# Designing a minibinder for a gamma-glutamylcyclotransferase family protein

The target is a gamma-glutamylcyclotransferase family protein.

Target sequence: MTTLFTYGTLKRGFQNHHRIFGGYDIKITPAWTYGKLYDLGYFPALTEGNNKVYGELIEFDNPEILNRVDYLEGFKGKNHPHNYYERRMVDVFVGDDTVTAWAYFLNKSKIIESDGELITSGVW

Starting binder sequence: MSEEERRRRKRKEIENFLFAAEQVLAGLALAEADPRIGDEEVARRARQAKRELEELGESHRRRLREL

All structures and binding effects described here come from computation rather than measurement.

## Proline in place of Asn16

What does proline do in place of Asn16, in the binder's first helix?

Prediction: Binding improves greatly. The starting binder has no reliable placement, whereas Pro16 settles against the target's Tyr42 and Phe43. Its compact, nonpolar ring probably suits these aromatic side chains. This variant becomes the working design, the basis for comparison until another replaces it.

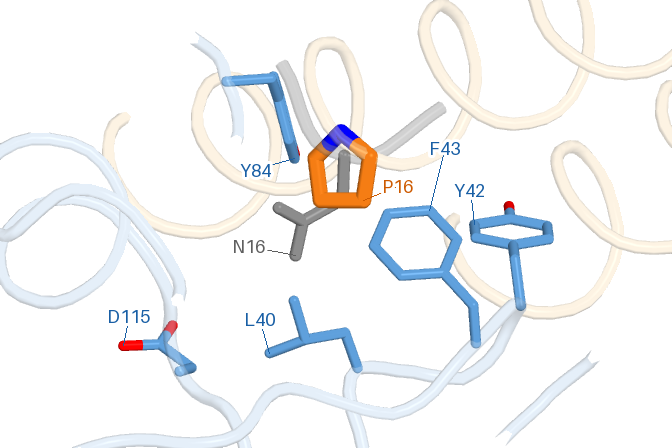
Proline in place of Asn16 near target Tyr42 and Phe43, with the old side chain gray, the new one orange and target residues blue. The close-ups each come from a single predicted structure, whose polar contacts are dashed; the text counts only contacts that most of the models share.

## Isoleucine in place of Phe19

Can isoleucine serve in place of Phe19 in the first helix?

Prediction: The replacement is deleterious. Phenylalanine touches target Phe43, Glu73, Tyr84 and Tyr85, but isoleucine reaches only Phe43 and Tyr84. Binder Gln23 also loses its hydrogen bond to the target's Leu72 backbone. A broad ring seems to fill this site better, so Phe19 stays.

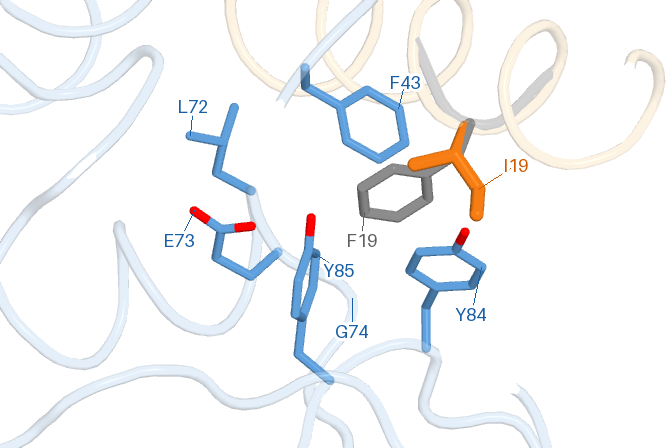
Isoleucine in place of Phe19, with target Phe43, Glu73, Tyr84 and Tyr85.

## Alanine in place of Arg9, isoleucine in place of Pro16

How does the first helix fare with alanine at 9 and isoleucine at 16?

Prediction: The pair severely impairs binding. Alanine gives up a salt bridge to target Asp115, and position 16 shifts from target Tyr42 toward Leu40 while keeping Phe43. Binder Glu15 and Gln23 lose contacts too. Either replacement could be responsible, and neither is kept.

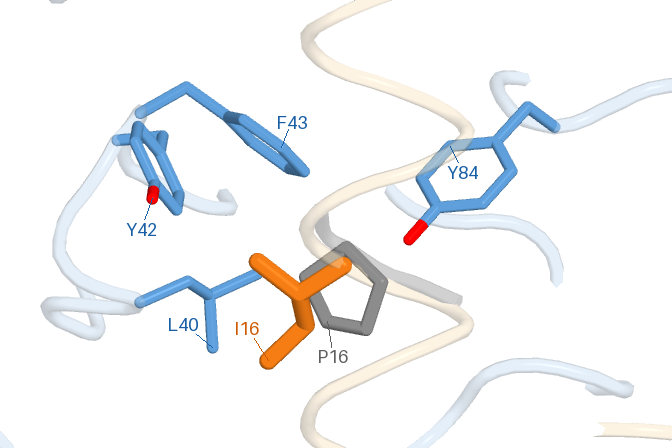
Isoleucine in place of Pro16, with target Leu40, Tyr42 and Phe43.

## Serine in place of Arg36, aspartate in place of Arg45

What follows from serine at 36, in the binder's loop, and aspartate at 45, in its second helix?

Prediction: Binding suffers greatly, and the complex becomes uncertain. In the working design, Arg36 hydrogen-bonds to the backbone of target Gly22 and Gly23 and leans on Tyr24, while Arg45 hydrogen-bonds to target His18. The shorter replacements may not span these gaps.

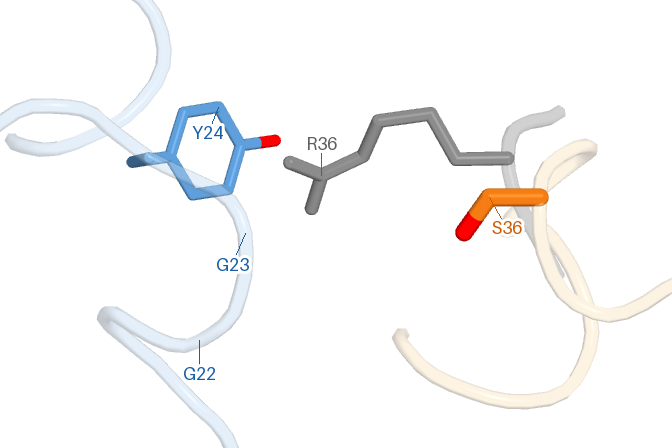
Serine in place of Arg36, with target Gly22, Gly23 and Tyr24.

## Threonine in place of Val24

How does similarly sized threonine compare with Val24 in the first helix?

Prediction: It is strongly deleterious, leaving no dependable binding arrangement. Valine only grazes target Arg19, so contacts explain little. Perhaps it supports the binder's own fold.

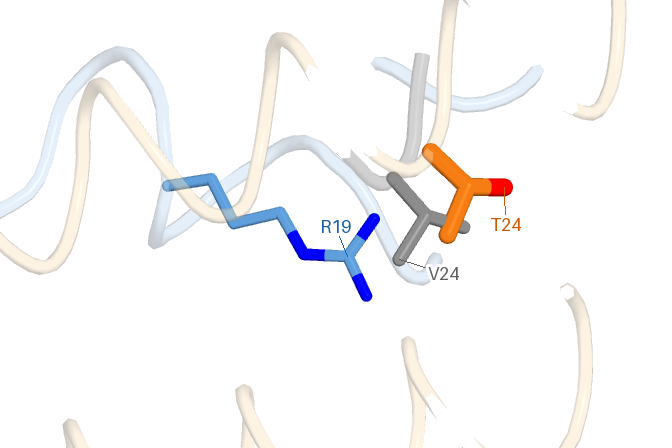
Threonine in place of Val24, with target Arg19.

## Arginine in place of Gln23, alanine in place of Arg36

What happens with arginine at 23 in the first helix and alanine at 36 in the loop?

Prediction: Together they impair binding. Glutamine hydrogen-bonds to target Glu73 and the Leu72 backbone; arginine forms a salt bridge with Glu73 but drops the backbone bond. Ala36 loses the loop's hold on the target, and binder Arg45 releases target His18. The new charge pairing apparently cannot offset these losses.

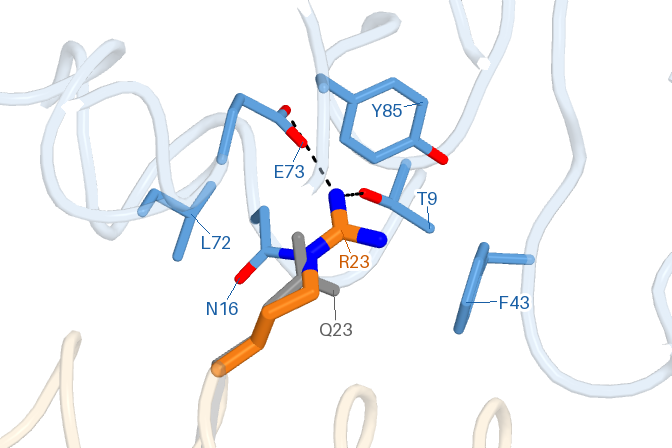
Arginine in place of Gln23, with target Leu72 and Glu73.

## Arginine in place of Lys12

Does it matter which positive side chain occupies position 12 of the first helix?

Prediction: The replacement is neutral. Lysine hydrogen-bonds to the target's Ile112 backbone and touches Glu113 and Ser114. Arginine instead rests on Ile112 and forms a salt bridge with Asp115, seemingly an even trade. The working design keeps lysine.

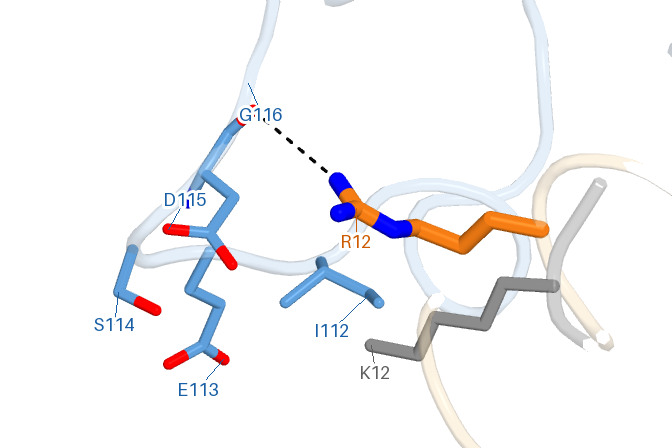
Arginine in place of Lys12, with target Ile112 through Gly116.

## Leucine in place of Glu15, lysine in place of Leu56

What comes of leucine at 15 in the first helix and lysine at 56 in the second?

Prediction: Binding is much impaired. Leu15 touches target Glu113 but forfeits glutamate's Lys110 salt bridge and Tyr84 packing. Lys56 abandons target Tyr42, as do binder Pro16 and His60. With two patches disturbed, the cost cannot be assigned to one replacement.

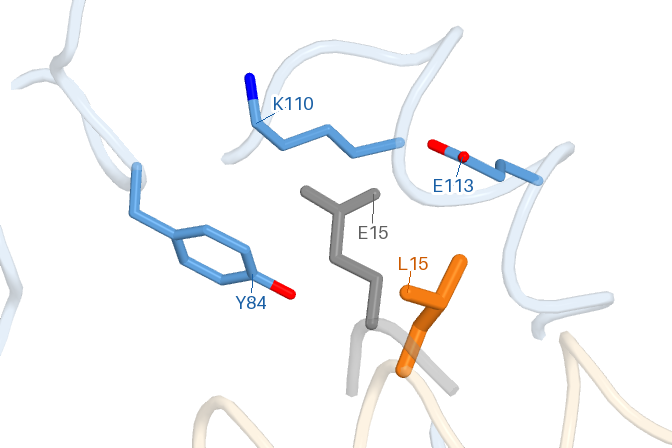
Leucine in place of Glu15, with target Tyr84, Lys110 and Glu113.

## Glycine in place of Val24, aspartate in place of Arg45

How does the binder respond to glycine at 24 and aspartate at 45, one in each helix?

Prediction: The pair is highly deleterious, and the binder has no trustworthy position. Val24 lightly touches target Arg19, and Arg45 bonds to target His18 in the working design. Glycine may destabilize the helix, while aspartate shortens the side chain and reverses its charge.

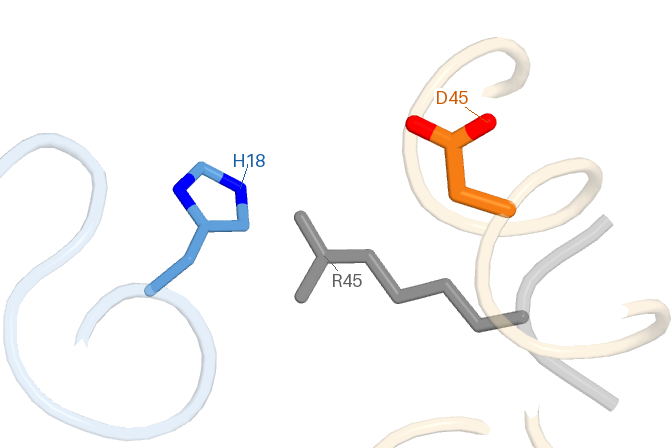
Aspartate in place of Arg45 near target His18, with the variant laid onto the earlier design's pose.

## Histidine in place of Gln23

Can histidine, another hydrogen-bonding residue, stand in for the binder's Gln23?

Prediction: Binding is sharply impaired, with no convincing complex. Glutamine's flexible amide reaches both the target's Leu72 backbone and Glu73, a geometry that a rigid ring may be unable to copy.

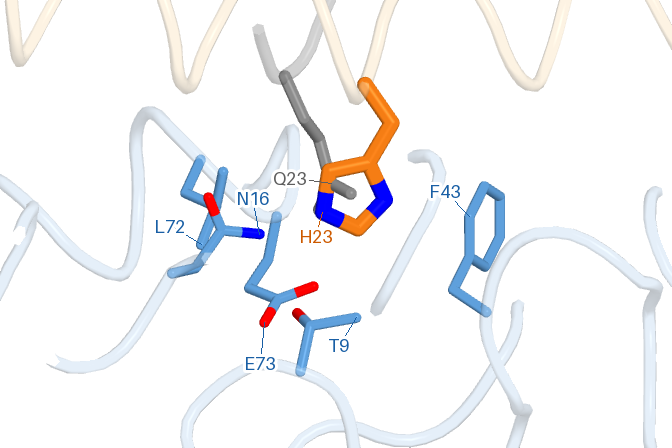
Histidine in place of Gln23, with target Leu72 and Glu73.

## Lysine in place of Arg45

What if position 45 in the second helix keeps its charge but becomes lysine?

Prediction: The effect is strongly deleterious. Lysine loses the bond to target His18 and finds no lasting partner. Binder Glu15, Pro16 and Gln23 also lose contacts, suggesting a wider shift. Positive charge alone appears insufficient here.

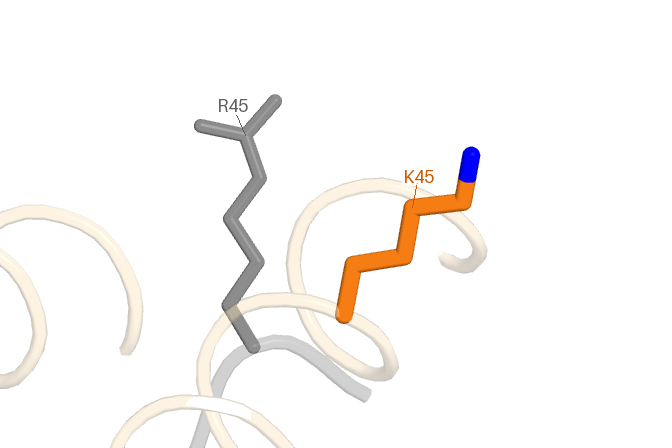
Lysine in place of Arg45, with the old binder laid onto the new pose and no target residue close enough to draw.

## Asparagine in place of Ala26, serine in place of Arg36

What results from asparagine at 26 in the first helix and serine at 36 in the loop?

Prediction: The combination impairs binding. Alanine nestles against target Tyr71 and Leu72; asparagine gains a hydrogen bond to Tyr71 but leaves Leu72. Ser36 makes none of arginine's contacts, and binder Arg45 loses target His18. Every variant lacking Arg36 so far fares worse, though none isolates its role.

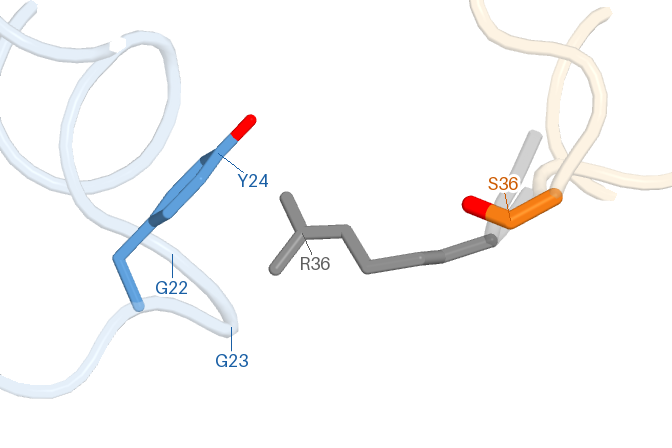
Serine in place of Arg36, with target Gly22, Gly23 and Tyr24.

## Glutamate in place of Ala29

What does a negative charge do at position 29 of the first helix?

Prediction: It greatly impairs binding, and the binder's placement becomes unclear. Alanine merely brushes target Tyr71, so lost contact is an unlikely explanation. The charge itself may be unwelcome.

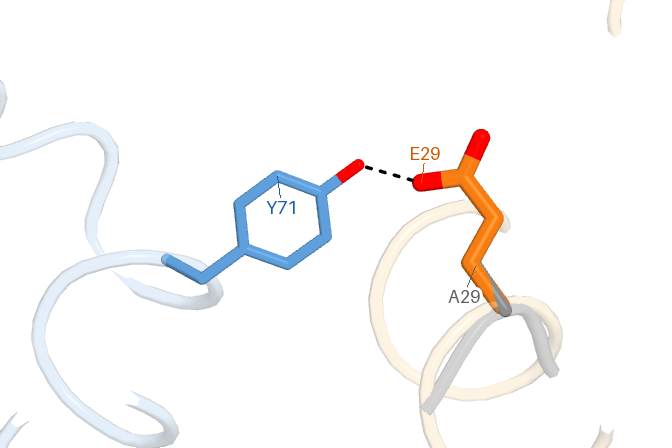
Glutamate in place of Ala29, with target Tyr71.

## Tyrosine in place of Ala29, phenylalanine in place of Arg63

How do two aromatic rings fare, at 29 in the first helix and 63 in the second?

Prediction: The pair is deleterious. Tyr29 makes fuller contact with target Tyr71, but Phe63 loses arginine's packing on target Tyr42. That tyrosine also trades its hydrogen bond with binder His60 for one with Glu13. These mixed changes identify no single cause.

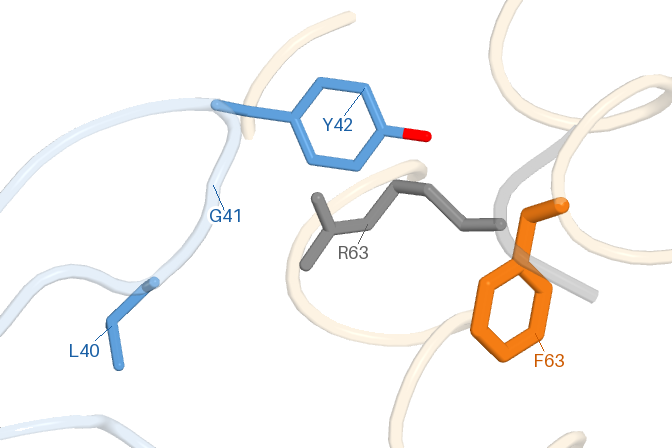
Phenylalanine in place of Arg63, with target Leu40, Gly41 and Tyr42.

## Tryptophan in place of Gln23

What does tryptophan's large ring do at the binder's position 23?

Prediction: Binding is severely impaired, and no reliable arrangement emerges. Like histidine, tryptophan probably cannot reproduce glutamine's bonds to target Leu72 and Glu73, and its bulk may add crowding.

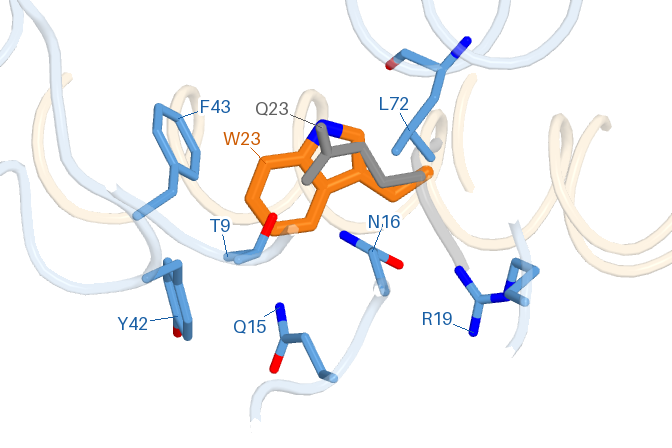
Tryptophan in place of Gln23, with target Asn16, Phe43 and Leu72.

## Leucine in place of Ala29

How does nonpolar leucine compare with the binder's Ala29?

Prediction: The replacement is neutral and is not kept. Like alanine, leucine only skims target Tyr71, so extra size seems tolerable. Binder Arg45 loses its bond to target His18, suggesting that this bond alone does not explain arginine's importance.

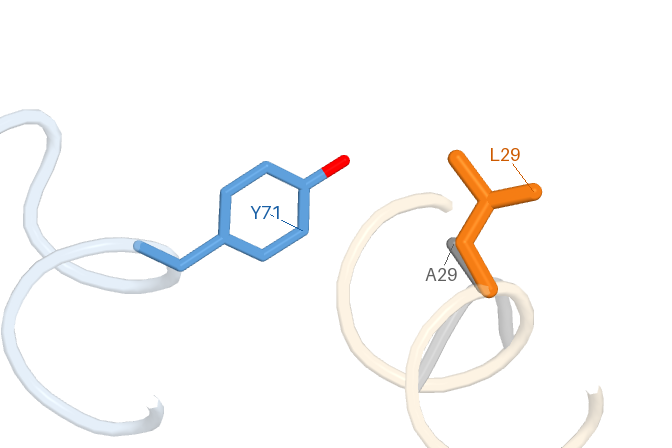
Leucine in place of Ala29, with target Tyr71.

## Leucine in place of Pro16

What happens when leucine, which usually favors helices, replaces the binder's Pro16?

Prediction: It is strongly deleterious. Like isoleucine, leucine touches target Leu40 and Phe43 rather than Tyr42. Binder Glu15 again loses target Tyr84 and Lys110, and Gln23 its Leu72 backbone bond. Proline's compact shape may be what lets these neighbors sit properly.

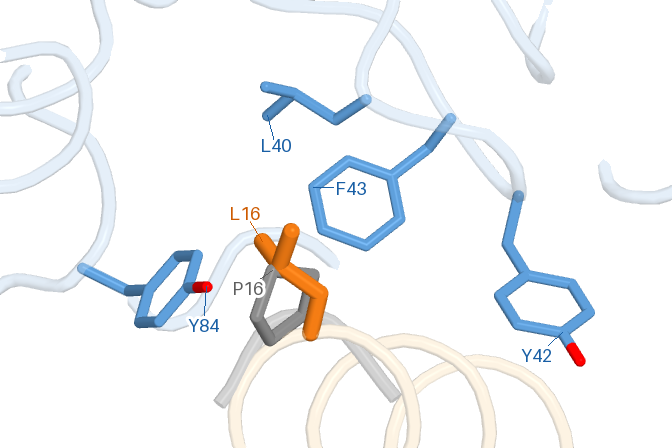
Leucine in place of Pro16, with target Leu40, Tyr42 and Phe43.

## Methionine in place of Lys12, aspartate in place of Glu15

What do methionine at 12 and aspartate at 15 do together in the first helix?

Prediction: They improve binding. Methionine gives up lysine's contacts without a steady substitute. Aspartate keeps the target Lys110 salt bridge and Tyr84 packing, adds a hydrogen bond to Tyr84, and avoids glutamate's closeness to negatively charged target Glu113. That plausibly helps, although neither replacement is tested alone. Both enter the working design.

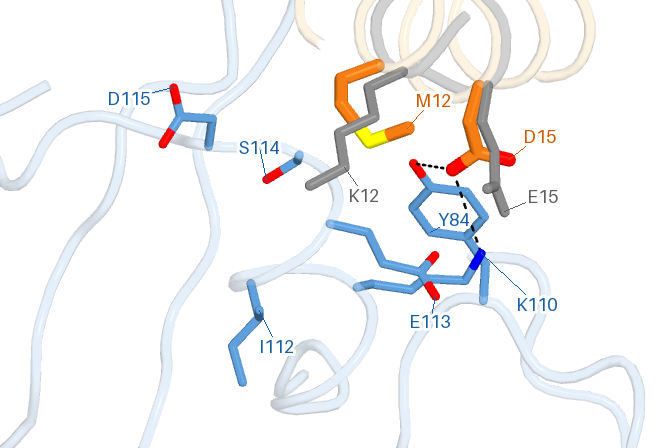
Methionine in place of Lys12 and aspartate in place of Glu15, with target Tyr84, Lys110, Ile112 and Glu113.

## Lysine in place of Ala20, leucine in place of Gly27

How does the first helix fare with lysine at 20 and leucine at 27?

Prediction: The pair is beneficial. Lysine retains alanine's packing on target Tyr42 and Phe43. Where glycine scarcely meets target Arg19, leucine lies against Arg19, Ile20 and Leu72, probably filling a gap. Binder Glu13 gains a hydrogen bond to Tyr42, Pro16 shifts from Tyr42 to Leu40, and Arg8 loses its salt bridge to target Asp115. The pair shares the credit and is carried forward.

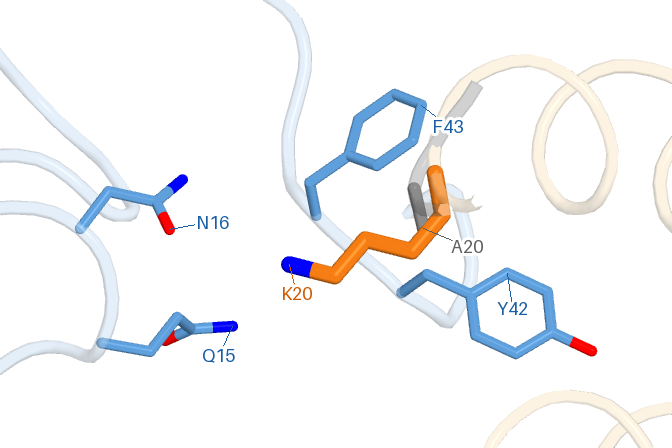
Lysine in place of Ala20, with target Tyr42 and Phe43.

## What this target wants

That last variant is the best overall, with a confidently modelled interface and far better predicted binding than the start.

Final binder sequence: MSEEERRRRKRMEIDPFLFKAEQVLALLALAEADPRIGDEEVARRARQAKRELEELGESHRRRLREL

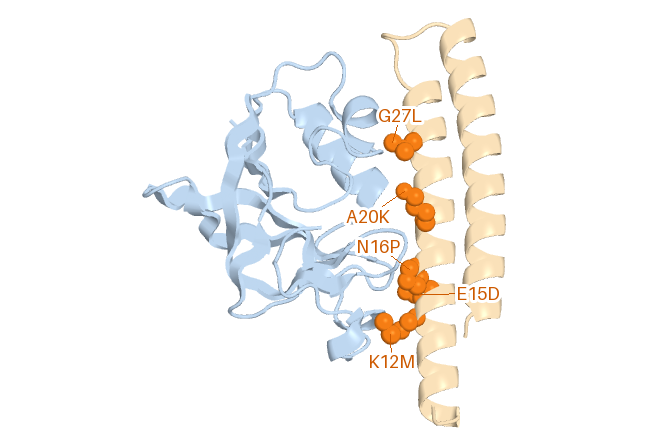
The final complex, with the target pale blue, the binder pale orange and side chains that differ from the start as orange spheres.

The predictions favor an interface carried mainly by the binder's first helix. They favor compact proline at 16 beside target Phe43, aromatic phenylalanine at 19 among Phe43, Tyr84 and Tyr85, and glutamine at 23 bonding to Glu73 and the Leu72 backbone. With less certain individual credit, they favor a short acid at 15 for target Tyr84 and Lys110, and leucine at 27 against Ile20 and Leu72, alongside binder Met12 and Lys20.

Beyond that helix, they favor keeping binder Arg36 by target Gly22 and Tyr24, Arg45 against target Arg19, and Leu56 and Arg63 on target Tyr42. They disfavor branched nonpolar side chains at binder positions 16 and 19, rings at 23, glutamate at 29, and even the conservative choices of threonine at 24 and lysine at 45.